# Shaping a nanobody against holo-[acyl-carrier-protein] synthase

The nanobody covers a surface of holo-[acyl-carrier-protein] synthase from Bacillota where helices, a strand and neighbouring loops meet. A hydrophobic patch lies there among basic and acidic side chains.

Target sequence: MRIACGADIVENKRISDAVSRSDRFLEKNFTPGEIKYCRSKKTLMNQSLAARFAAKEAVSKALGTGFCATVQPIHIEVINDEKGKPHILLNEQLKARFPDIMDISVSLSHCKEYSVAYAVITFKEEQDGSHILSYG

Starting nanobody sequence: EVQLVESGGGLVQPGGSLRLSCAASGFTFDDDYMSWVRQAPGKGLEWVSYINDFGIYENYADSVKGRFTISRDNSKNTLYLQMNSLRAEDTASYYCARSGGPHGPFDVWGQGTLVTVSS

Predicted complex (target, then binder):
Amino acid sequence: MRIACGADIVENKRISDAVSRSDRFLEKNFTPGEIKYCRSKKTLMNQSLAARFAAKEAVSKALGTGFCATVQPIHIEVINDEKGKPHILLNEQLKARFPDIMDISVSLSHCKEYSVAYAVITFKEEQDGSHILSYG
Amino acid sequence: EVQLVESGGGLVQPGGSLRLSCAASGFTFDDDYMSWVRQAPGKGLEWVSYINDFGIYENYADSVKGRFTISRDNSKNTLYLQMNSLRAEDTASYYCARSGGPHGPFDVWGQGTLVTVSS
Repeated sequence: MRIACGADIVENKRISDAVSRSDRFLEKNFTPGEIKYCRSKKTLMNQSLAARFAAKEAVSKALGTGFCATVQPIHIEVINDEKGKPHILLNEQLKARFPDIMDISVSLSHCKEYSVAYAVITFKEEQDGSHILSYG
Repeated sequence: EVQLVESGGGLVQPGGSLRLSCAASGFTFDDDYMSWVRQAPGKGLEWVSYINDFGIYENYADSVKGRFTISRDNSKNTLYLQMNSLRAEDTASYYCARSGGPHGPFDVWGQGTLVTVSS
């Protein structure tokens, strides 16, 4: 078993500015379910979006990629259970790319100006020693 | 055709300020990370700053933190670098560059704009 982690901090104002300046920002980065959930938070919508965005970045770092052409915020969905606990769902392309993921855990927190997320990913044991040398 | 054109360079005294602009055309600007990279006379390239597609994240080289601010206006397809408290060691040609992520690779470059900080 191998463990990787990632963390991220997002300035809440940056998210609120992006929402106000561009209709495209929400649709490019959040699923319809995420948008519906965050809108249900009313005056805390932008803070909820910021925490969620930080979670997506934290997961991307734990995957070892960061955001890039093939790993985008919309590919990493944050789902809240009935008690409000966040859970991560990767899209099918990312699941296929990282078939050795055992579990993804996240924790989110915020203050007035910032939102922070931590992600921990556990992986199945990789093949012995040869994976770096197996370009091909 | 894809283009990046920098402007706003010039001669400025130490402690002064300049604002560089980079006009982008020929691509969907808000799909890409943008960076500023500089080259001092006789030196190699030094990465200065990046900003992601919607301006949520930015970061700076230690040598410019606290003095330089990167920003973008996606409605105008323009990248900016506000440079304050300029020092002689900031003298360089400044380039804007496009990438798909914070650390490159940089696939489109501007021609650069010269900043000279001198008494």

Every structure here, and every gain, loss or tie, is a computed estimate rather than a measurement. Numbering runs sequentially along each chain and follows no antibody scheme.

At the start, the binder's CDR2 lays F54, I56 and Y57 across the patch, which includes target V10, I15, F25 and F53. Binder D30 and D31 in CDR1, with D53 and E58 in CDR2, form salt bridges to the target's basic residues R14, R24 and K28. Each variant is built on the running best and compared with it, beginning with this design.

## CDR2 and the target's R14

The first variant changes N to S at position 52, I to L at position 56, Y to F at position 57 and P to G at position 102. Following these mutations, predicted binding is greatly reduced, and they are discarded. Beforehand, I56 rests against target R14, I15, F25 and F53, and Y57 hydrogen-bonds to target D8, while N52 and P102 make little or no contact. The variant cannot be placed reliably. Leucine's different branching or the missing tyrosine hydroxyl could be responsible, but their effects cannot be separated.

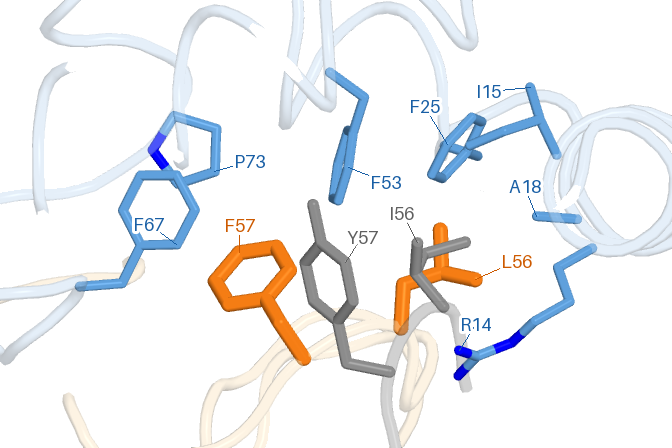
I to L at position 56 and Y to F at position 57 near target R14, I15, F25 and F53, with old side chains gray, new ones orange and target residues blue. Here and below, any dashes link polar atoms that lie close in one sampled model; the text follows the consensus of the predictions, so the two can differ.

The binding call for E to D at position 58 is a predicted gain. Both acids form a salt bridge with target R14, so the contacts alone do not explain the difference. Aspartate is one methylene shorter and may give up less flexibility on pairing. D58 joins the running best.

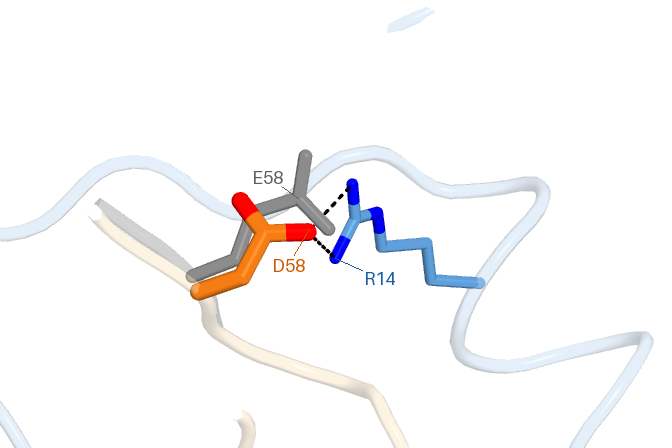
E to D at position 58 beside target R14.

The next variant combines D to S at position 53, F to A at position 54, G to E at position 55 and D to A at position 58. The computed verdict is strongly destabilizing for binding, so the running best stands. No dependable pose emerges. The mutations remove the acids paired with target K28 and R14, along with the ring lying against target R24, F25 and K28. They also replace the glycine whose backbone hydrogen-bonds to R14. Any of these could matter.

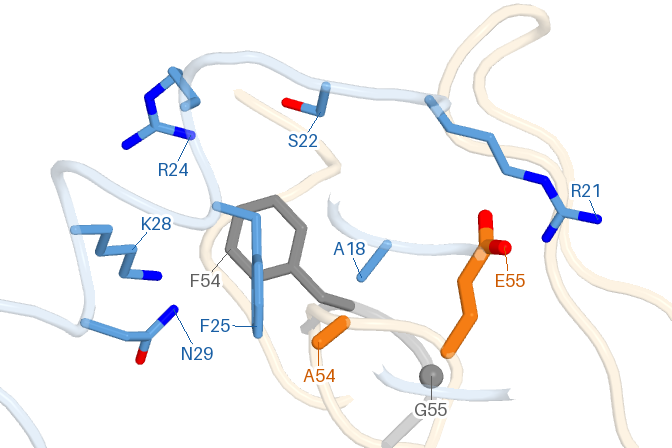
F to A at position 54 and G to E at position 55, laid onto the earlier pose near target R24, F25 and K28.

## CDR1 and the helix bearing R24 and K28

D to A at position 31 and F to T at position 54, when placed in the running best, shift predicted binding very unfavorably and are dropped. Binder D31 pairs with target R24 and K28, and F54 packs against those same residues. Alanine has no charge and threonine offers much less nonpolar surface, so the variant plausibly loses both kinds of grip on this helix, although its placement is uncertain.

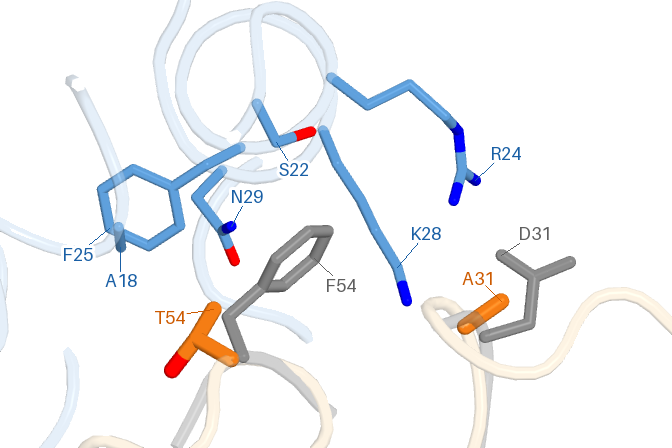
F to T at position 54 and D to A at position 31, overlaid on the earlier pose beside target R24, F25 and K28.

Following D to E at position 30 and I to S at position 56, modelled binding is sharply reduced, and neither mutation is kept. D30 normally forms a salt bridge with target R24 and a backbone hydrogen bond to target K28. Glutamate preserves the charge, whereas a small, polar serine is a poor substitute for isoleucine against target I15, F25 and F53. That makes position 56 the likelier cause, though only by inference, since no reliable complex is obtained.

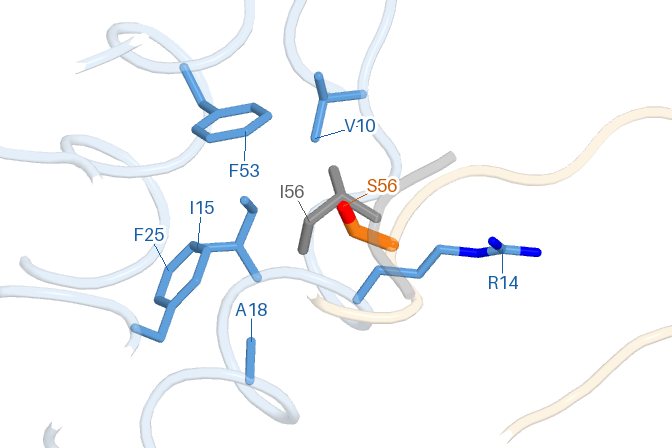
I to S at position 56, laid onto the earlier pose among target V10, I15, F25 and F53.

For D to A at position 31 with D to S at position 58, the call is a large predicted loss, leaving the running best unchanged. The original acids pair with target R24 and K28, and with target R14, respectively. Their neutral replacements yield no trustworthy pose even with the hydrophobic residues intact, which suggests that packing alone is insufficient.

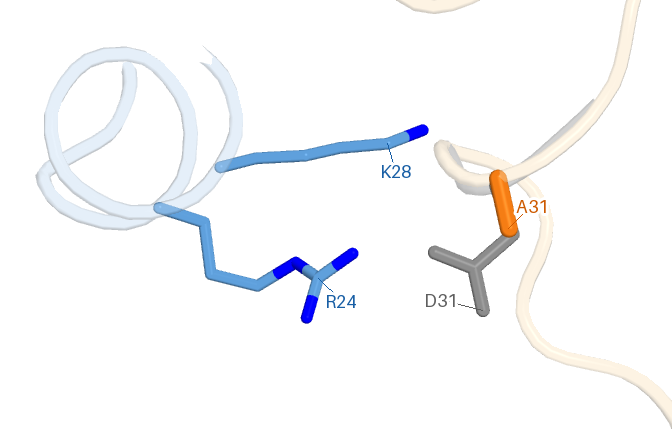
D to A at position 31 with target R24 and K28.

Another variant introduces D to Y at position 31 and F to W at position 54. It is predicted to be strongly destabilizing for binding and is set aside. Tyrosine cannot reproduce the salt bridges to target R24 and K28, and tryptophan may be too bulky for the space phenylalanine occupies beside target F25. The binding geometry is unresolved, so both explanations remain tentative.

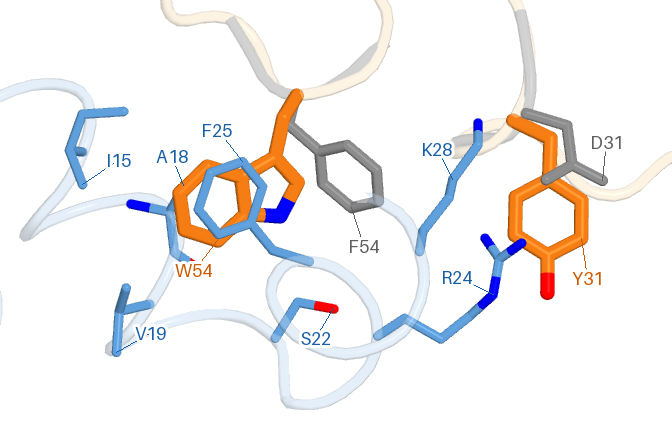
F to W at position 54 and D to Y at position 31, overlaid on the earlier pose near target S22, R24, F25 and K28.

## CDR2 between R14 and the D8 strand

G to L at position 55, placed alone in the running best, shifts computed binding very unfavorably, so glycine stays. Its backbone hydrogen-bonds to target R14, while the leucine variant finds no convincing position on the target. Glycine allows backbone angles that other residues resist, so a side chain here may distort the loop or simply lack room.

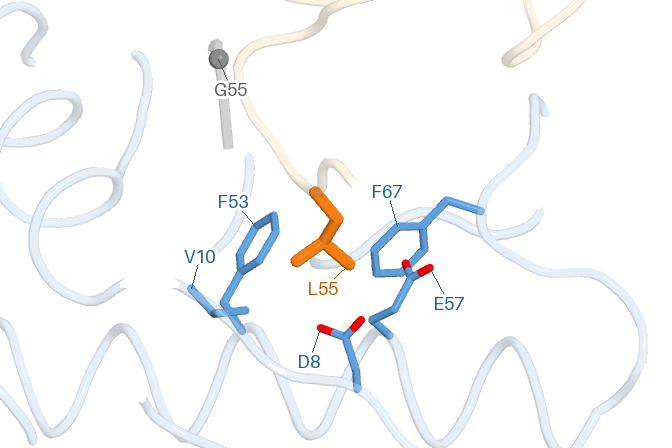
G to L at position 55, laid onto the earlier pose with target D8, V10, F53, E57 and F67.

Following N to D at position 52, D to N at position 53, Y to K at position 57 and G to D at position 100, predicted binding is reduced, and the set is rejected. K57 gives up tyrosine's packing against target V10 and F53, but forms a salt bridge with target D8 and a hydrogen bond to the backbone of target I9. N53 loses the salt bridge to target K28, D52 has no stable partner, and D100 only grazes target A69. The lost charge pair may outweigh whatever lysine offers.

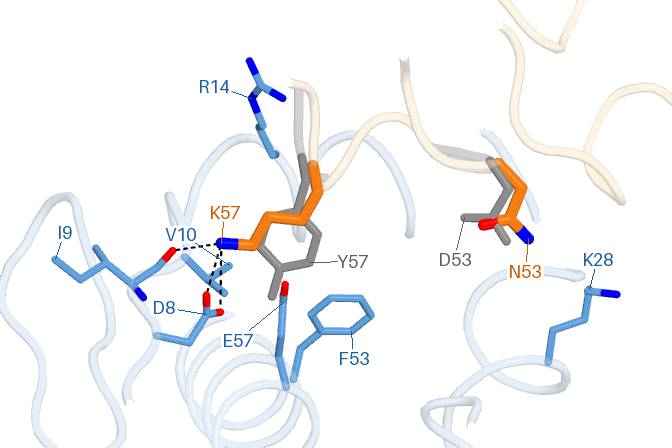
Y to K at position 57 and D to N at position 53 with target D8, I9, K28 and E57.

The call for D to Y at position 58 is a large computed loss, and aspartate is retained. Tyrosine lies against target R14 and hydrogen-bonds to it, but the salt bridge disappears. The backbone hydrogen bond to R14 also moves from binder G55 to I56. This single mutation suggests that a negative charge serves R14 better than added packing does.

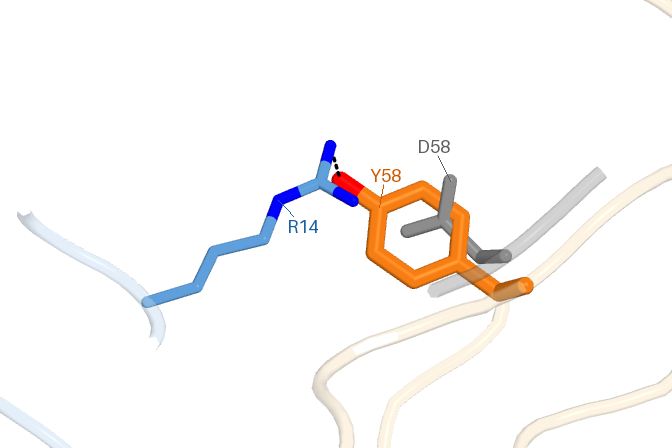
D to Y at position 58 beside target R14.

## CDR3, the target's loops and the acidic site

The next variant carries N to S at position 52, Y to K at position 57, G to E at position 100 and H to Y at position 103. The predicted verdict is roughly neutral for binding, so the running best remains. K57 again engages target D8 and the I9 backbone, and E100 gains packing against target A69. Positions 52 and 103 make no lasting contact before or after. The new interactions may just offset the lost aromatic packing.

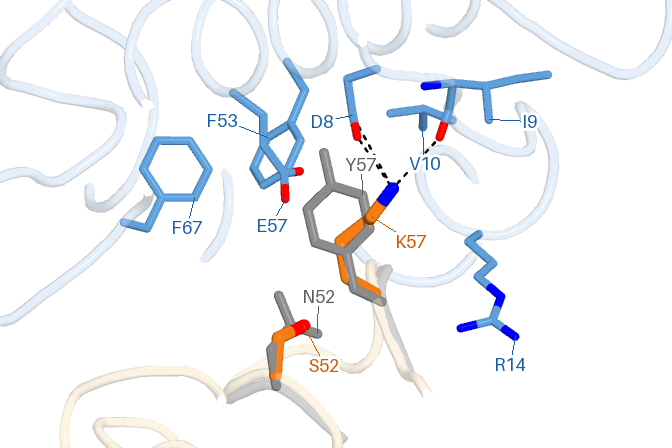
Y to K at position 57 and N to S at position 52 near target D8, I9, V10 and E57.

D to Y at position 32 and G to L at position 100, when placed in the running best, shift predicted binding favorably, and both are carried forward. Neither original residue holds a steady contact. L100 now sits against target A69 and makes a backbone hydrogen bond to target Q72, while Y32 merely brushes target K28. Binder I56 also gains a backbone hydrogen bond to target R14. Leucine suits alanine's nonpolar surface and looks the likelier contributor, but it is not tested alone.

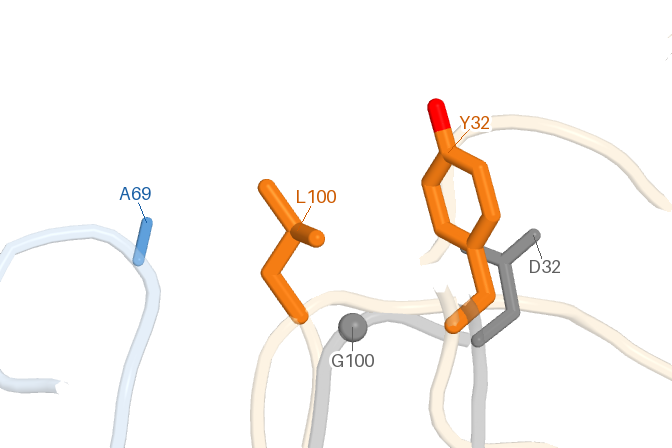
G to L at position 100 and D to Y at position 32, with target A69.

Following D to E at position 31, D to Q at position 53, Y to R at position 57 and D to E at position 58, expected binding is reduced, and none is adopted. R57 pairs with target D8 and E57 and hydrogen-bonds to the I9 backbone, while E31 and E58 keep their salt bridges. Q53, however, trades its salt bridge to target K28 for a hydrogen bond to target Q72, and binder D30 and I56 lose their backbone hydrogen bonds to the target. Neutralizing position 53 and reversing the earlier gain at position 58 are both plausible costs.

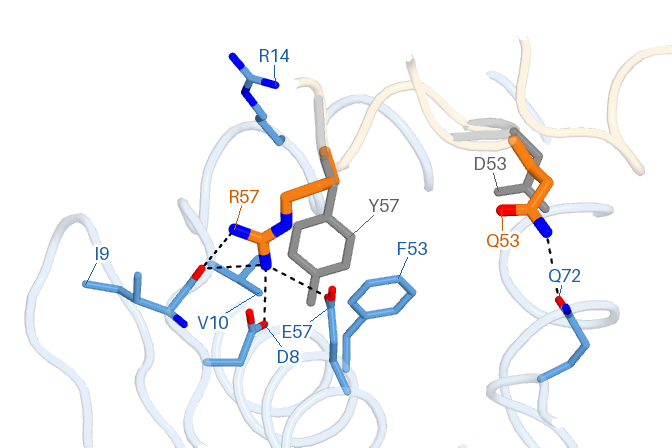
Y to R at position 57 and D to Q at position 53 with target D8, I9, E57 and Q72.

For N to S at position 52, Y to K at position 57, P to E at position 102 and H to G at position 103, the call is a predicted gain, giving a new running best. K57 replaces tyrosine's contacts with a salt bridge to target D8 and a hydrogen bond to the I9 backbone. S52 and G103 have no steady partners, and I56 loses its backbone bond to target R14. Where P102 skims target F67, E102 sits near the like-charged target E57, which would normally be unfavorable. The contacts explain this gain only partly, and lysine cannot take sole credit given its mixed earlier results.

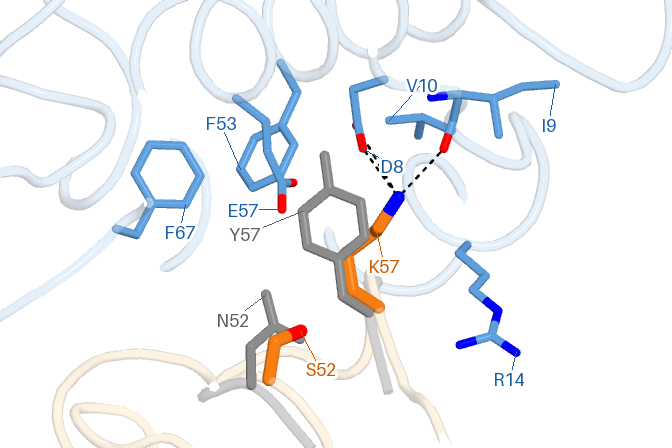
Y to K at position 57 and N to S at position 52 beside target D8, I9, F53 and E57.

A further variant makes D to E at position 30, Y to S at position 32, K to R at position 57 and G to N at position 101. The modelled verdict is strongly destabilizing for binding, and the running best is kept. E30 retains its salt bridge to target R24 and adds a hydrogen bond to target S22. R57 pairs with target D8 and E57 but loses the bond to I9, while S32 and N101 make no stable contact. Backbone hydrogen bonds from binder D31 to target K28 and binder L100 to target Q72 vanish, suggesting that the loops sit less well despite the extra charge pairing.

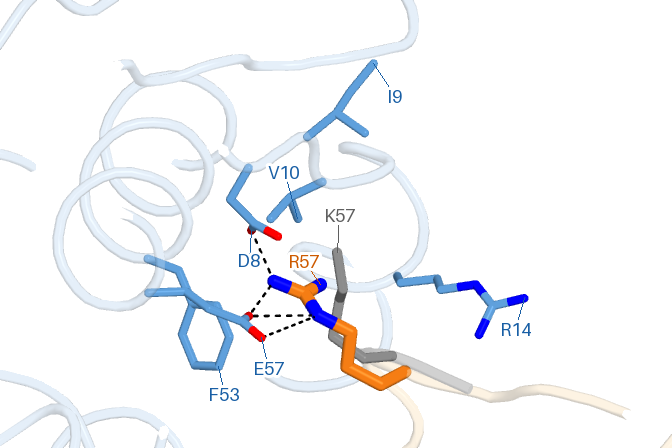
K to R at position 57 near target D8, I9 and E57.

## The whole interface

The best design overall differs from the start by Y32, S52, K57, D58, L100, E102 and G103. It is predicted to bind far better, with a confidently modelled interface.

Final sequence: EVQLVESGGGLVQPGGSLRLSCAASGFTFDDYYMSWVRQAPGKGLEWVSYISDFGIKDNYADSVKGRFTISRDNSKNTLYLQMNSLRAEDTASYYCARSLGEGGPFDVWGQGTLVTVSS

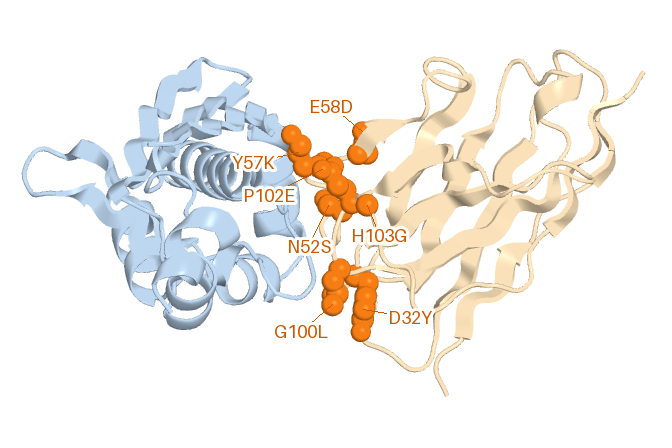
The final complex, with the target pale blue, the binder pale orange and side chains that differ from the start as orange spheres.

The predictions favor a hydrophobic centre flanked by acids. Binder F54 and I56 cover the patch around target F25, with glycine between them at position 55. Aspartates at positions 30, 31 and 53 meet target R24 and K28, and aspartate is preferred over glutamate or tyrosine at position 58, facing target R14. Position 57 accommodates tyrosine or, in suitable company, lysine, both of which can bond to target D8. Leucine at position 100 appears to extend the interface to target A69 and Q72.

The predictions argue against neutralizing those acids, resizing or reshaping F54 and I56, and adding bulk at position 55. Variants with arginine or phenylalanine at position 57 also fare poorly. Only positions 55 and 58 are tested singly, so the other preferences are inferred from combinations.